The target is nitrate reductase from Hyphomicrobiales.

Target sequence: MSGFFNPFAPKARGAGDSSTRIKHWVRKYLPLPDDVVVSVNQISCREAGCPDIETVIGIFRPGEPVQKLRLFRPITDVTEGDVEEASRSALIRRPADPQ

Starting nanobody, numbered sequentially along the chain: EVQLQASGGGLVQAGGSLRLSCAASGSTLSNSLTAWYRQSPGKERELVAKSYKDRTSYADSVKGRFTISNDAAKNTVDLQMNSLKPEDTAVYYCNAIFPVSLGDDDDDDDVWGQGTQVTVSS

All structures here are models, and every verdict on binding is a prediction drawn from the modeled interface, not a measurement.

Round 1 made two mutations in the binder's CDR3, L102W and G103S. Leu102 had rested against the target's Gln67 and Pro95, while Gly103 shared a backbone hydrogen bond with the target's Val66. The variant was a far better predicted binder than the starting design and became the reference, the design on which later mutations were made.

Trp102 kept the leucine's partners and also reached the target's Pro65 and Arg94. Ser103 retained the backbone bond, added hydrogen bonding to that same valine's backbone and packed against it. Elsewhere, the binder's Asp104 met the target's Pro65, and its Tyr37 bonded to the backbone of the target's Gly49. A broad ring and a small polar side chain probably both suited this edge of the site, though their contributions could not be separated.

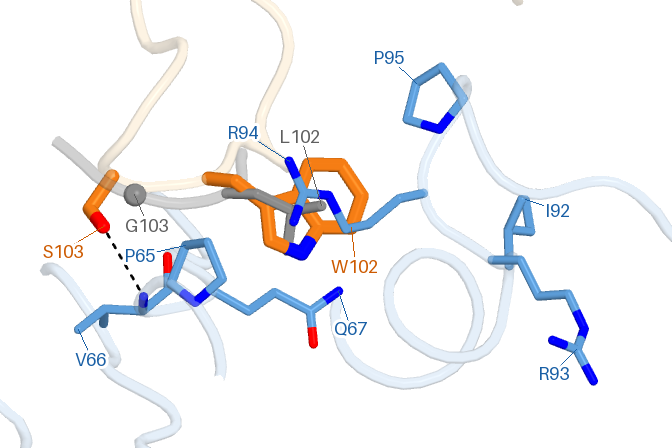
L102W and G103S near the target's Pro65, Val66, Gln67, Arg94 and Pro95, with old side chains gray, new ones orange and target residues blue. Here and below, any dashes link polar atoms that lie close in one sampled model; a bond that most other predictions lack is treated as absent in the text.

Round 2 tried N31G in CDR1, where the asparagine had leaned on Glu85 in a target helix. Predicted affinity was higher, and the mutation joined the reference. Gly31 only grazed the target's Phe72 and Glu85, but the binder's neighboring Ser30 now hydrogen-bonded to that glutamate. Glycine may have given the loop the room or flexibility to bring the serine into place.

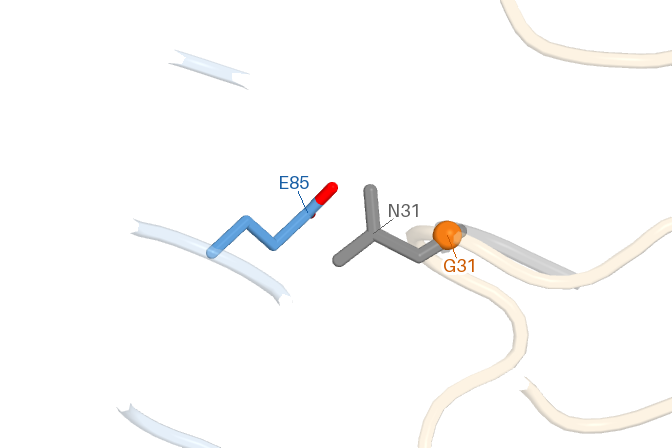
N31G beside the target's Glu85.

In round 3, I97V shortened a CDR3 side chain that lay against the target's Phe72. The change was predicted to be harmless but no help, so Ile97 stayed. Valine touched the same ring, suggesting that either branched hydrophobic residue could serve here.

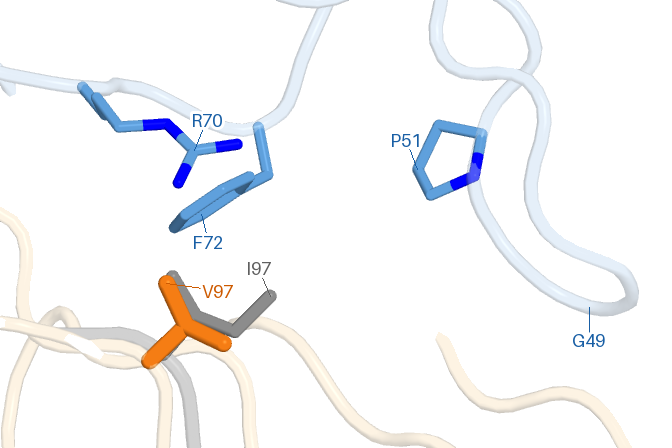
I97V with the target's Gly49, Pro51, Arg70 and Phe72.

Round 4 paired L33V in CDR1 with D109Y in CDR3. Leu33 had covered the target's Pro51 and Phe72, and Asp109 had formed a salt bridge with the target's Arg70. This variant was predicted to bind far worse and was discarded. Val33 no longer reached the proline, and Tyr109 found no lasting partner. Reduced hydrophobic cover, the lost charge pair or both could have been responsible, and a new contact between the binder's Ile97 and the target's Cys50 evidently did not compensate.

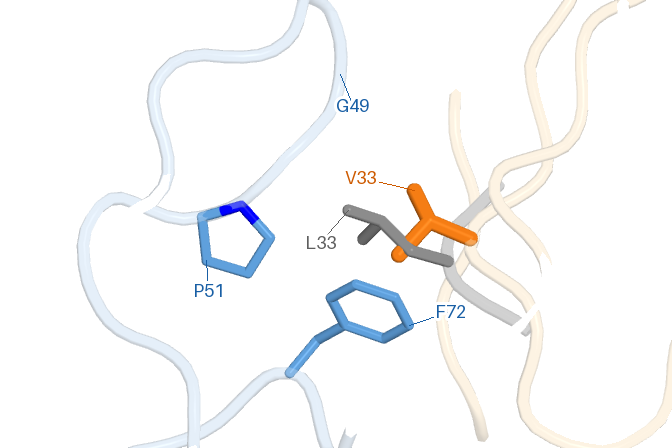
L33V with the target's Gly49, Pro51 and Phe72.

Round 5 combined S30G, G31N, P99A and S103G. Ser30 had bonded to the target's Glu85, which Gly31 merely brushed. In CDR3, Pro99 had paired backbone to backbone with the target's Arg70, and Ser103 had held the target's Val66. Predicted affinity was much lower, and the reference stood.

Gly30 lost the bond to the glutamate, and Asn31 made only faint contacts. Ala99 and Gly103 kept their backbone bonds, but the serine's extra grip was gone, and the binder's Trp102 and Asp104 both left the target's Pro65. The variant probably suffered from loosening at both ends of the site, with no single mutation clearly to blame.

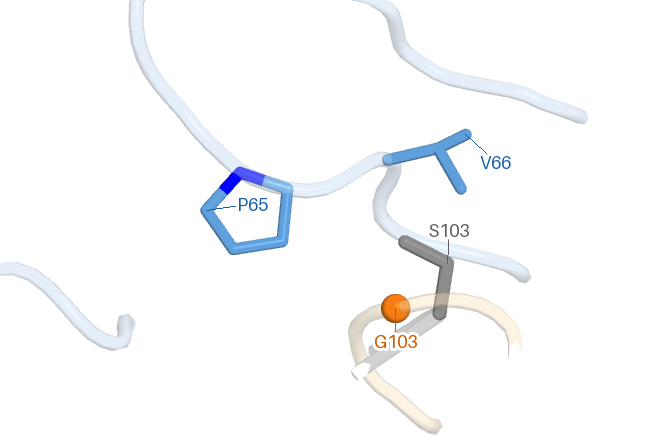
S103G beside the target's Pro65 and Val66.

Round 6 introduced Y52A in CDR2, removing a ring that had lain against the target's Phe72 and Arg73. The result was a poorer predicted binder and was not kept. Alanine scarcely reached the phenylalanine, although the binder's Lys50 gained a hydrogen bond to the backbone of the target's Cys50. A methyl group likely could not replace the flat surface that tyrosine offered to an aromatic ring and an arginine side chain.

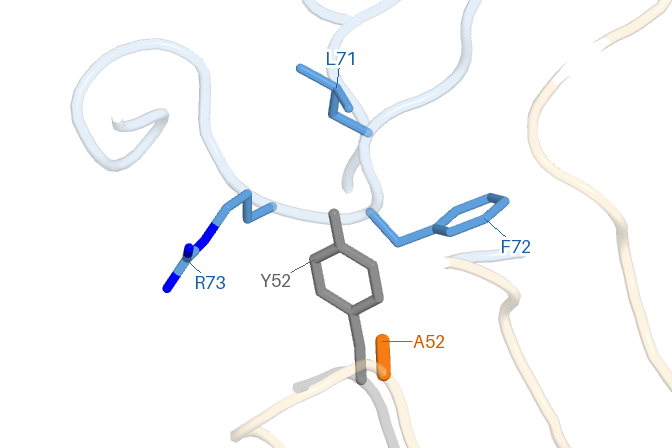
Y52A with the target's Leu71, Phe72 and Arg73.

In round 7, S103F replaced the serine that hydrogen-bonded to and packed against the target's Val66. It was predicted to be harmful, so Ser103 remained. Phenylalanine made only glancing contact with the target's Val66 and Lys68, and even the backbone bond disappeared. The ring was probably too bulky to let the two chains lie close.

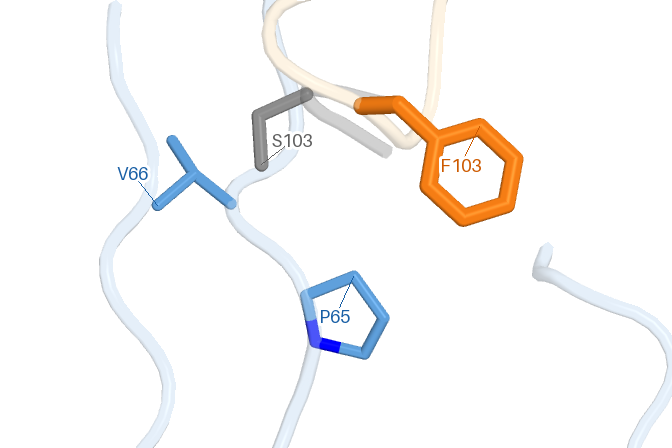
S103F beside the target's Pro65 and Val66.

Round 8 made Y52I and D104S together. The binder's Tyr52 had contacted the target's Phe72 and Arg73, while Asp104 sat against the target's Pro65. The pair was predicted to bind much worse and was dropped. No reliable bound arrangement emerged, so new contacts could not be read. Losing the tyrosine was a plausible cause, given round 6, but the change at 104 may also have mattered.

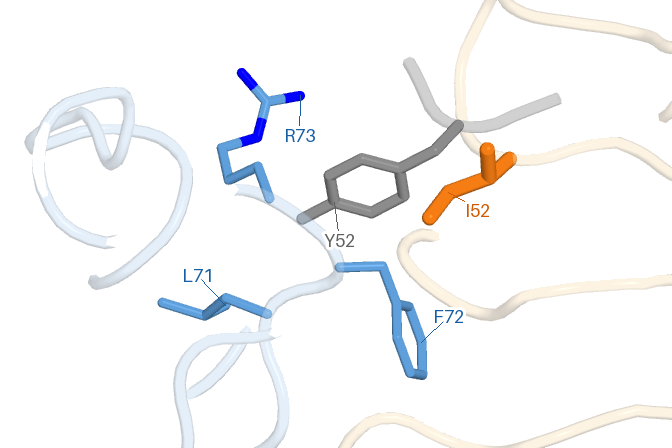
Y52I with the target's Leu71, Phe72 and Arg73.

Round 9 tested G31S, at the CDR1 glycine that lightly touched the target's Phe72 and Glu85. Predicted affinity was lower, and glycine was retained. Ser31 packed against the glutamate, and the binder's Asp54 gained a salt bridge to the target's Arg73, so the contacts did not explain the decline. Since both serine and asparagine trailed glycine, the loop may have favored a shape that glycine adopts most easily.

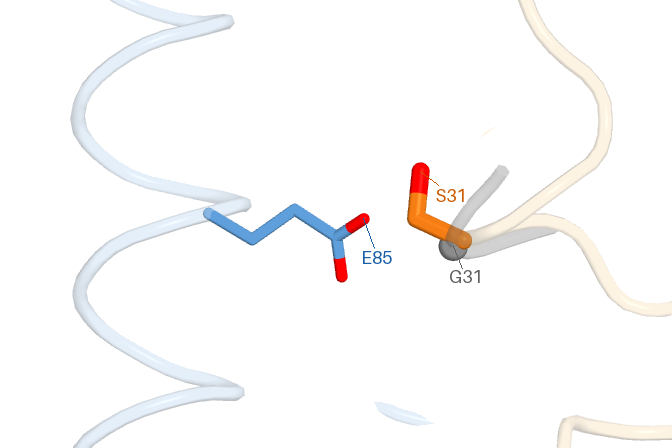
G31S beside the target's Glu85.

Round 10 brought K50Y and R55I in CDR2, with F98K and D105Q in CDR3. The binder's Lys50 and Arg55 had formed salt bridges with the target's Asp52 and Asp77, respectively. Phe98 had no persistent contact, and Asp105 only skimmed the target's Arg94. This was a far poorer predicted binder, and the reference was unchanged. The model could not place it on the target with confidence. Removing the positive charges that faced the target's aspartates was a likely contributor, though neither was tested alone.

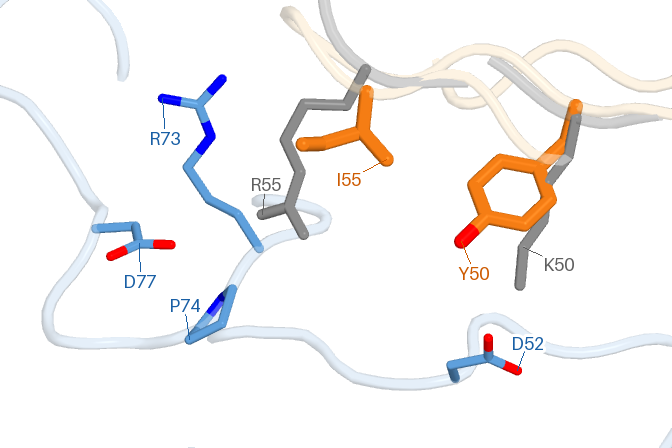
K50Y and R55I near the target's Asp52, Arg73, Pro74 and Asp77, with the variant laid onto the earlier design's pose.

In round 11, S101I altered a CDR3 residue whose backbone bonded to that of the target's Lys68. The mutation was predicted to be very harmful and was rejected. Isoleucine kept the bond and added packing against the lysine, so the contacts gave no clear reason. A bulky, branched side chain may have strained the loop where it ran along the target's strand.

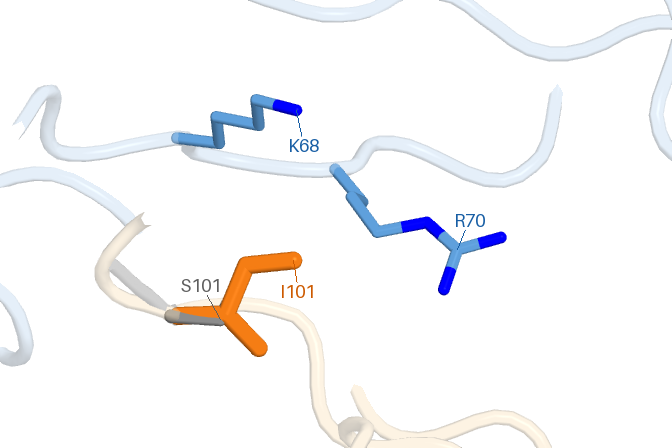
S101I with the target's Lys68 and Arg70.

Round 12 tried P99Y, at the CDR3 proline paired with the backbone of the target's Arg70. The variant was predicted to bind far worse, leaving Pro99 in place. Tyrosine preserved the pairing, packed against the target's Arg70, Ala86 and Ser89, and hydrogen-bonded to that serine. However, the binder's Val100 lost contact with the target's Ser89 and Ala90. The ring seemed to win its contacts by displacing a well-seated neighbor from the helix.

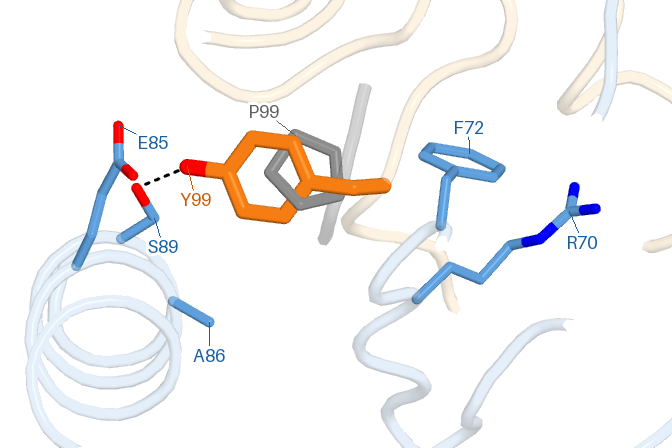
P99Y with the target's Arg70, Phe72, Glu85, Ala86 and Ser89.

Round 13 lengthened an acidic CDR3 side chain with D106E, where the aspartate had just reached the target's Lys68. Predicted affinity was about the same, and the reference kept Asp106. Glutamate made no stable contact, consistent with a peripheral position that contributed little either way.

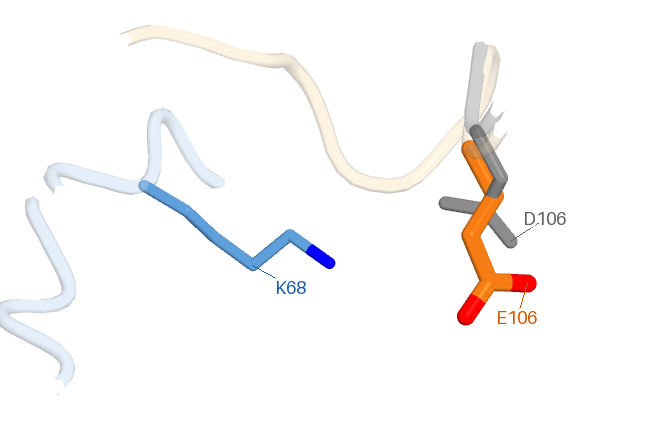
D106E near the target's Lys68.

Round 14 combined S32W in CDR1 with F98L, P99N and S101G in CDR3. Ser32 had grazed the target's Phe72, and Phe98 had no regular partner. Pro99 and Gly103's successor Ser103 flanked Ser101 along the target's strand, with Pro99 and Ser101 bonded to the backbones of the target's Arg70 and Lys68, respectively. The combination was a better predicted binder, and all four mutations entered the reference.

Trp32 and Leu98 touched the target only lightly, while Asn99 and Gly101 preserved the backbone bonds. The clearest gain was indirect, as the binder's Asp109 added a salt bridge to the target's Lys68. Removing the side chain at 101 might have cleared space for that lysine, which would fit isoleucine's poor showing there, but no mutation could be credited individually.

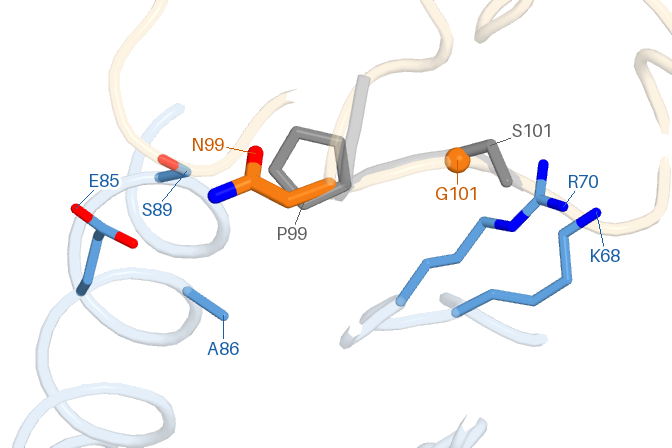
P99N and S101G with the target's Lys68, Arg70, Glu85, Ala86 and Ser89.

Round 15 made L33A and S103H. Leu33 had spanned the target's Pro51 and Phe72, and Ser103 had been anchored to the target's Val66. Predicted affinity was far lower, so neither was adopted. The binder shifted on the target, with His103 bonding to the backbone of the target's Lys68 in place of Val66, and Asp104 leaving the target's Pro65. Ala33 lost the target's Pro51, as valine had. A ring at 103 again appeared to disturb the strand pairing, though the smaller residue at 33 may have shared the blame.

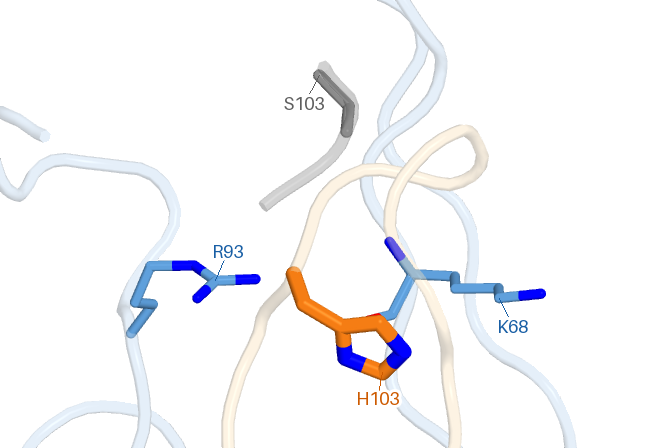
S103H near the target's Lys68 and Arg93, with the old binder laid onto the new pose.

Round 16 paired G31A with N99V. Gly31 had lightly met the target's Phe72 and Glu85, and Asn99 had bonded to the backbone of the target's Arg70. Together they were predicted to be very harmful and were set aside. Ala31 had no steady contact and Val99 kept the backbone bond, changes too small to explain the outcome. Replacing the glycine may have hurt, as in round 9, and valine's branching may have fitted poorly at 99.

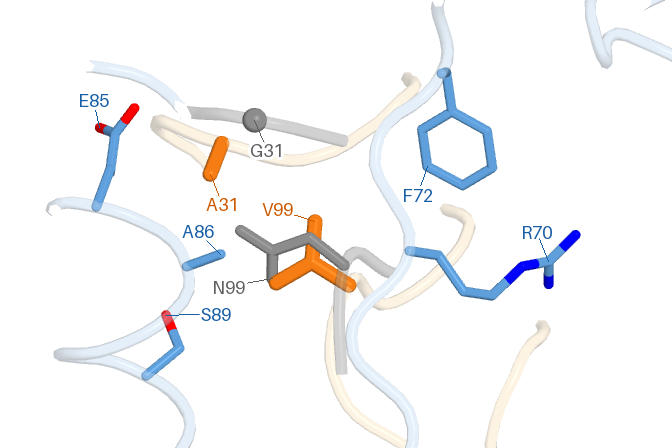
N99V and G31A with the target's Arg70, Phe72, Glu85, Ala86 and Ser89.

The best design overall came from round 14 and carried N31G, S32W, F98L, P99N, S101G, L102W and G103S. It had a confidently modeled interface and was predicted to bind far better than the starting nanobody.

Final sequence: EVQLQASGGGLVQAGGSLRLSCAASGSTLSGWLTAWYRQSPGKERELVAKSYKDRTSYADSVKGRFTISNDAAKNTVDLQMNSLKPEDTAVYYCNAILNVGWSDDDDDDDVWGQGTQVTVSS

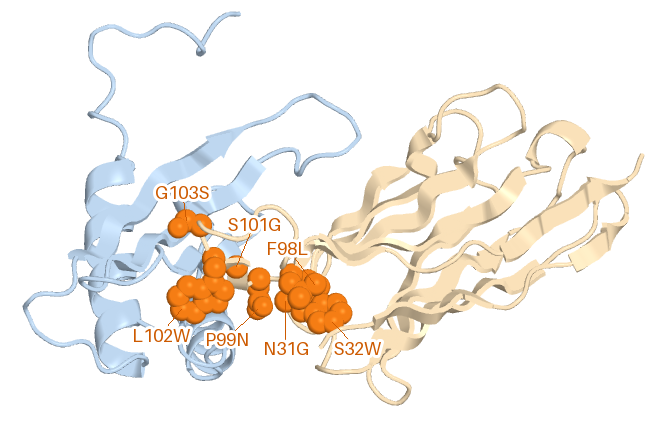
The whole final complex, with the target pale blue, the binder pale orange and side chains that differ from the start shown as orange spheres.

For this target, the predictions favor a CDR3 that runs closely along the exposed strand, with binder positions 99, 101 and 103 pairing with the backbones of the target's Arg70, Lys68 and Val66. Compact residues suited these positions, with asparagine or proline at 99, glycine or serine at 101 and serine at 103. Between them, Val100 packed toward the target's helix, and Trp102 spread over the target's Pro65, Gln67 and Arg94.

Around the target's Pro51 and Phe72, the models favor hydrophobic cover from leucine at 33, tyrosine at 52 and isoleucine or valine at 97. Glycine was preferred at 31, beside a Ser30 that bonded to the target's Glu85. Complementary charges completed the site, with the binder's Lys50 facing the target's Asp52, Lys53 facing the target's Asp82 and Glu85, and Asp109 facing the target's Lys68 and Arg70.

The predictions argue against rings at 99 or 103, bulk at 101 and replacing the glycine at 31 or the tyrosine at 52. Less certainly, because those mutations came in groups, they also discourage shortening Leu33 or removing the charge pairs. Extra contacts were no guarantee of higher predicted affinity, especially where a larger side chain crowded the paired backbones.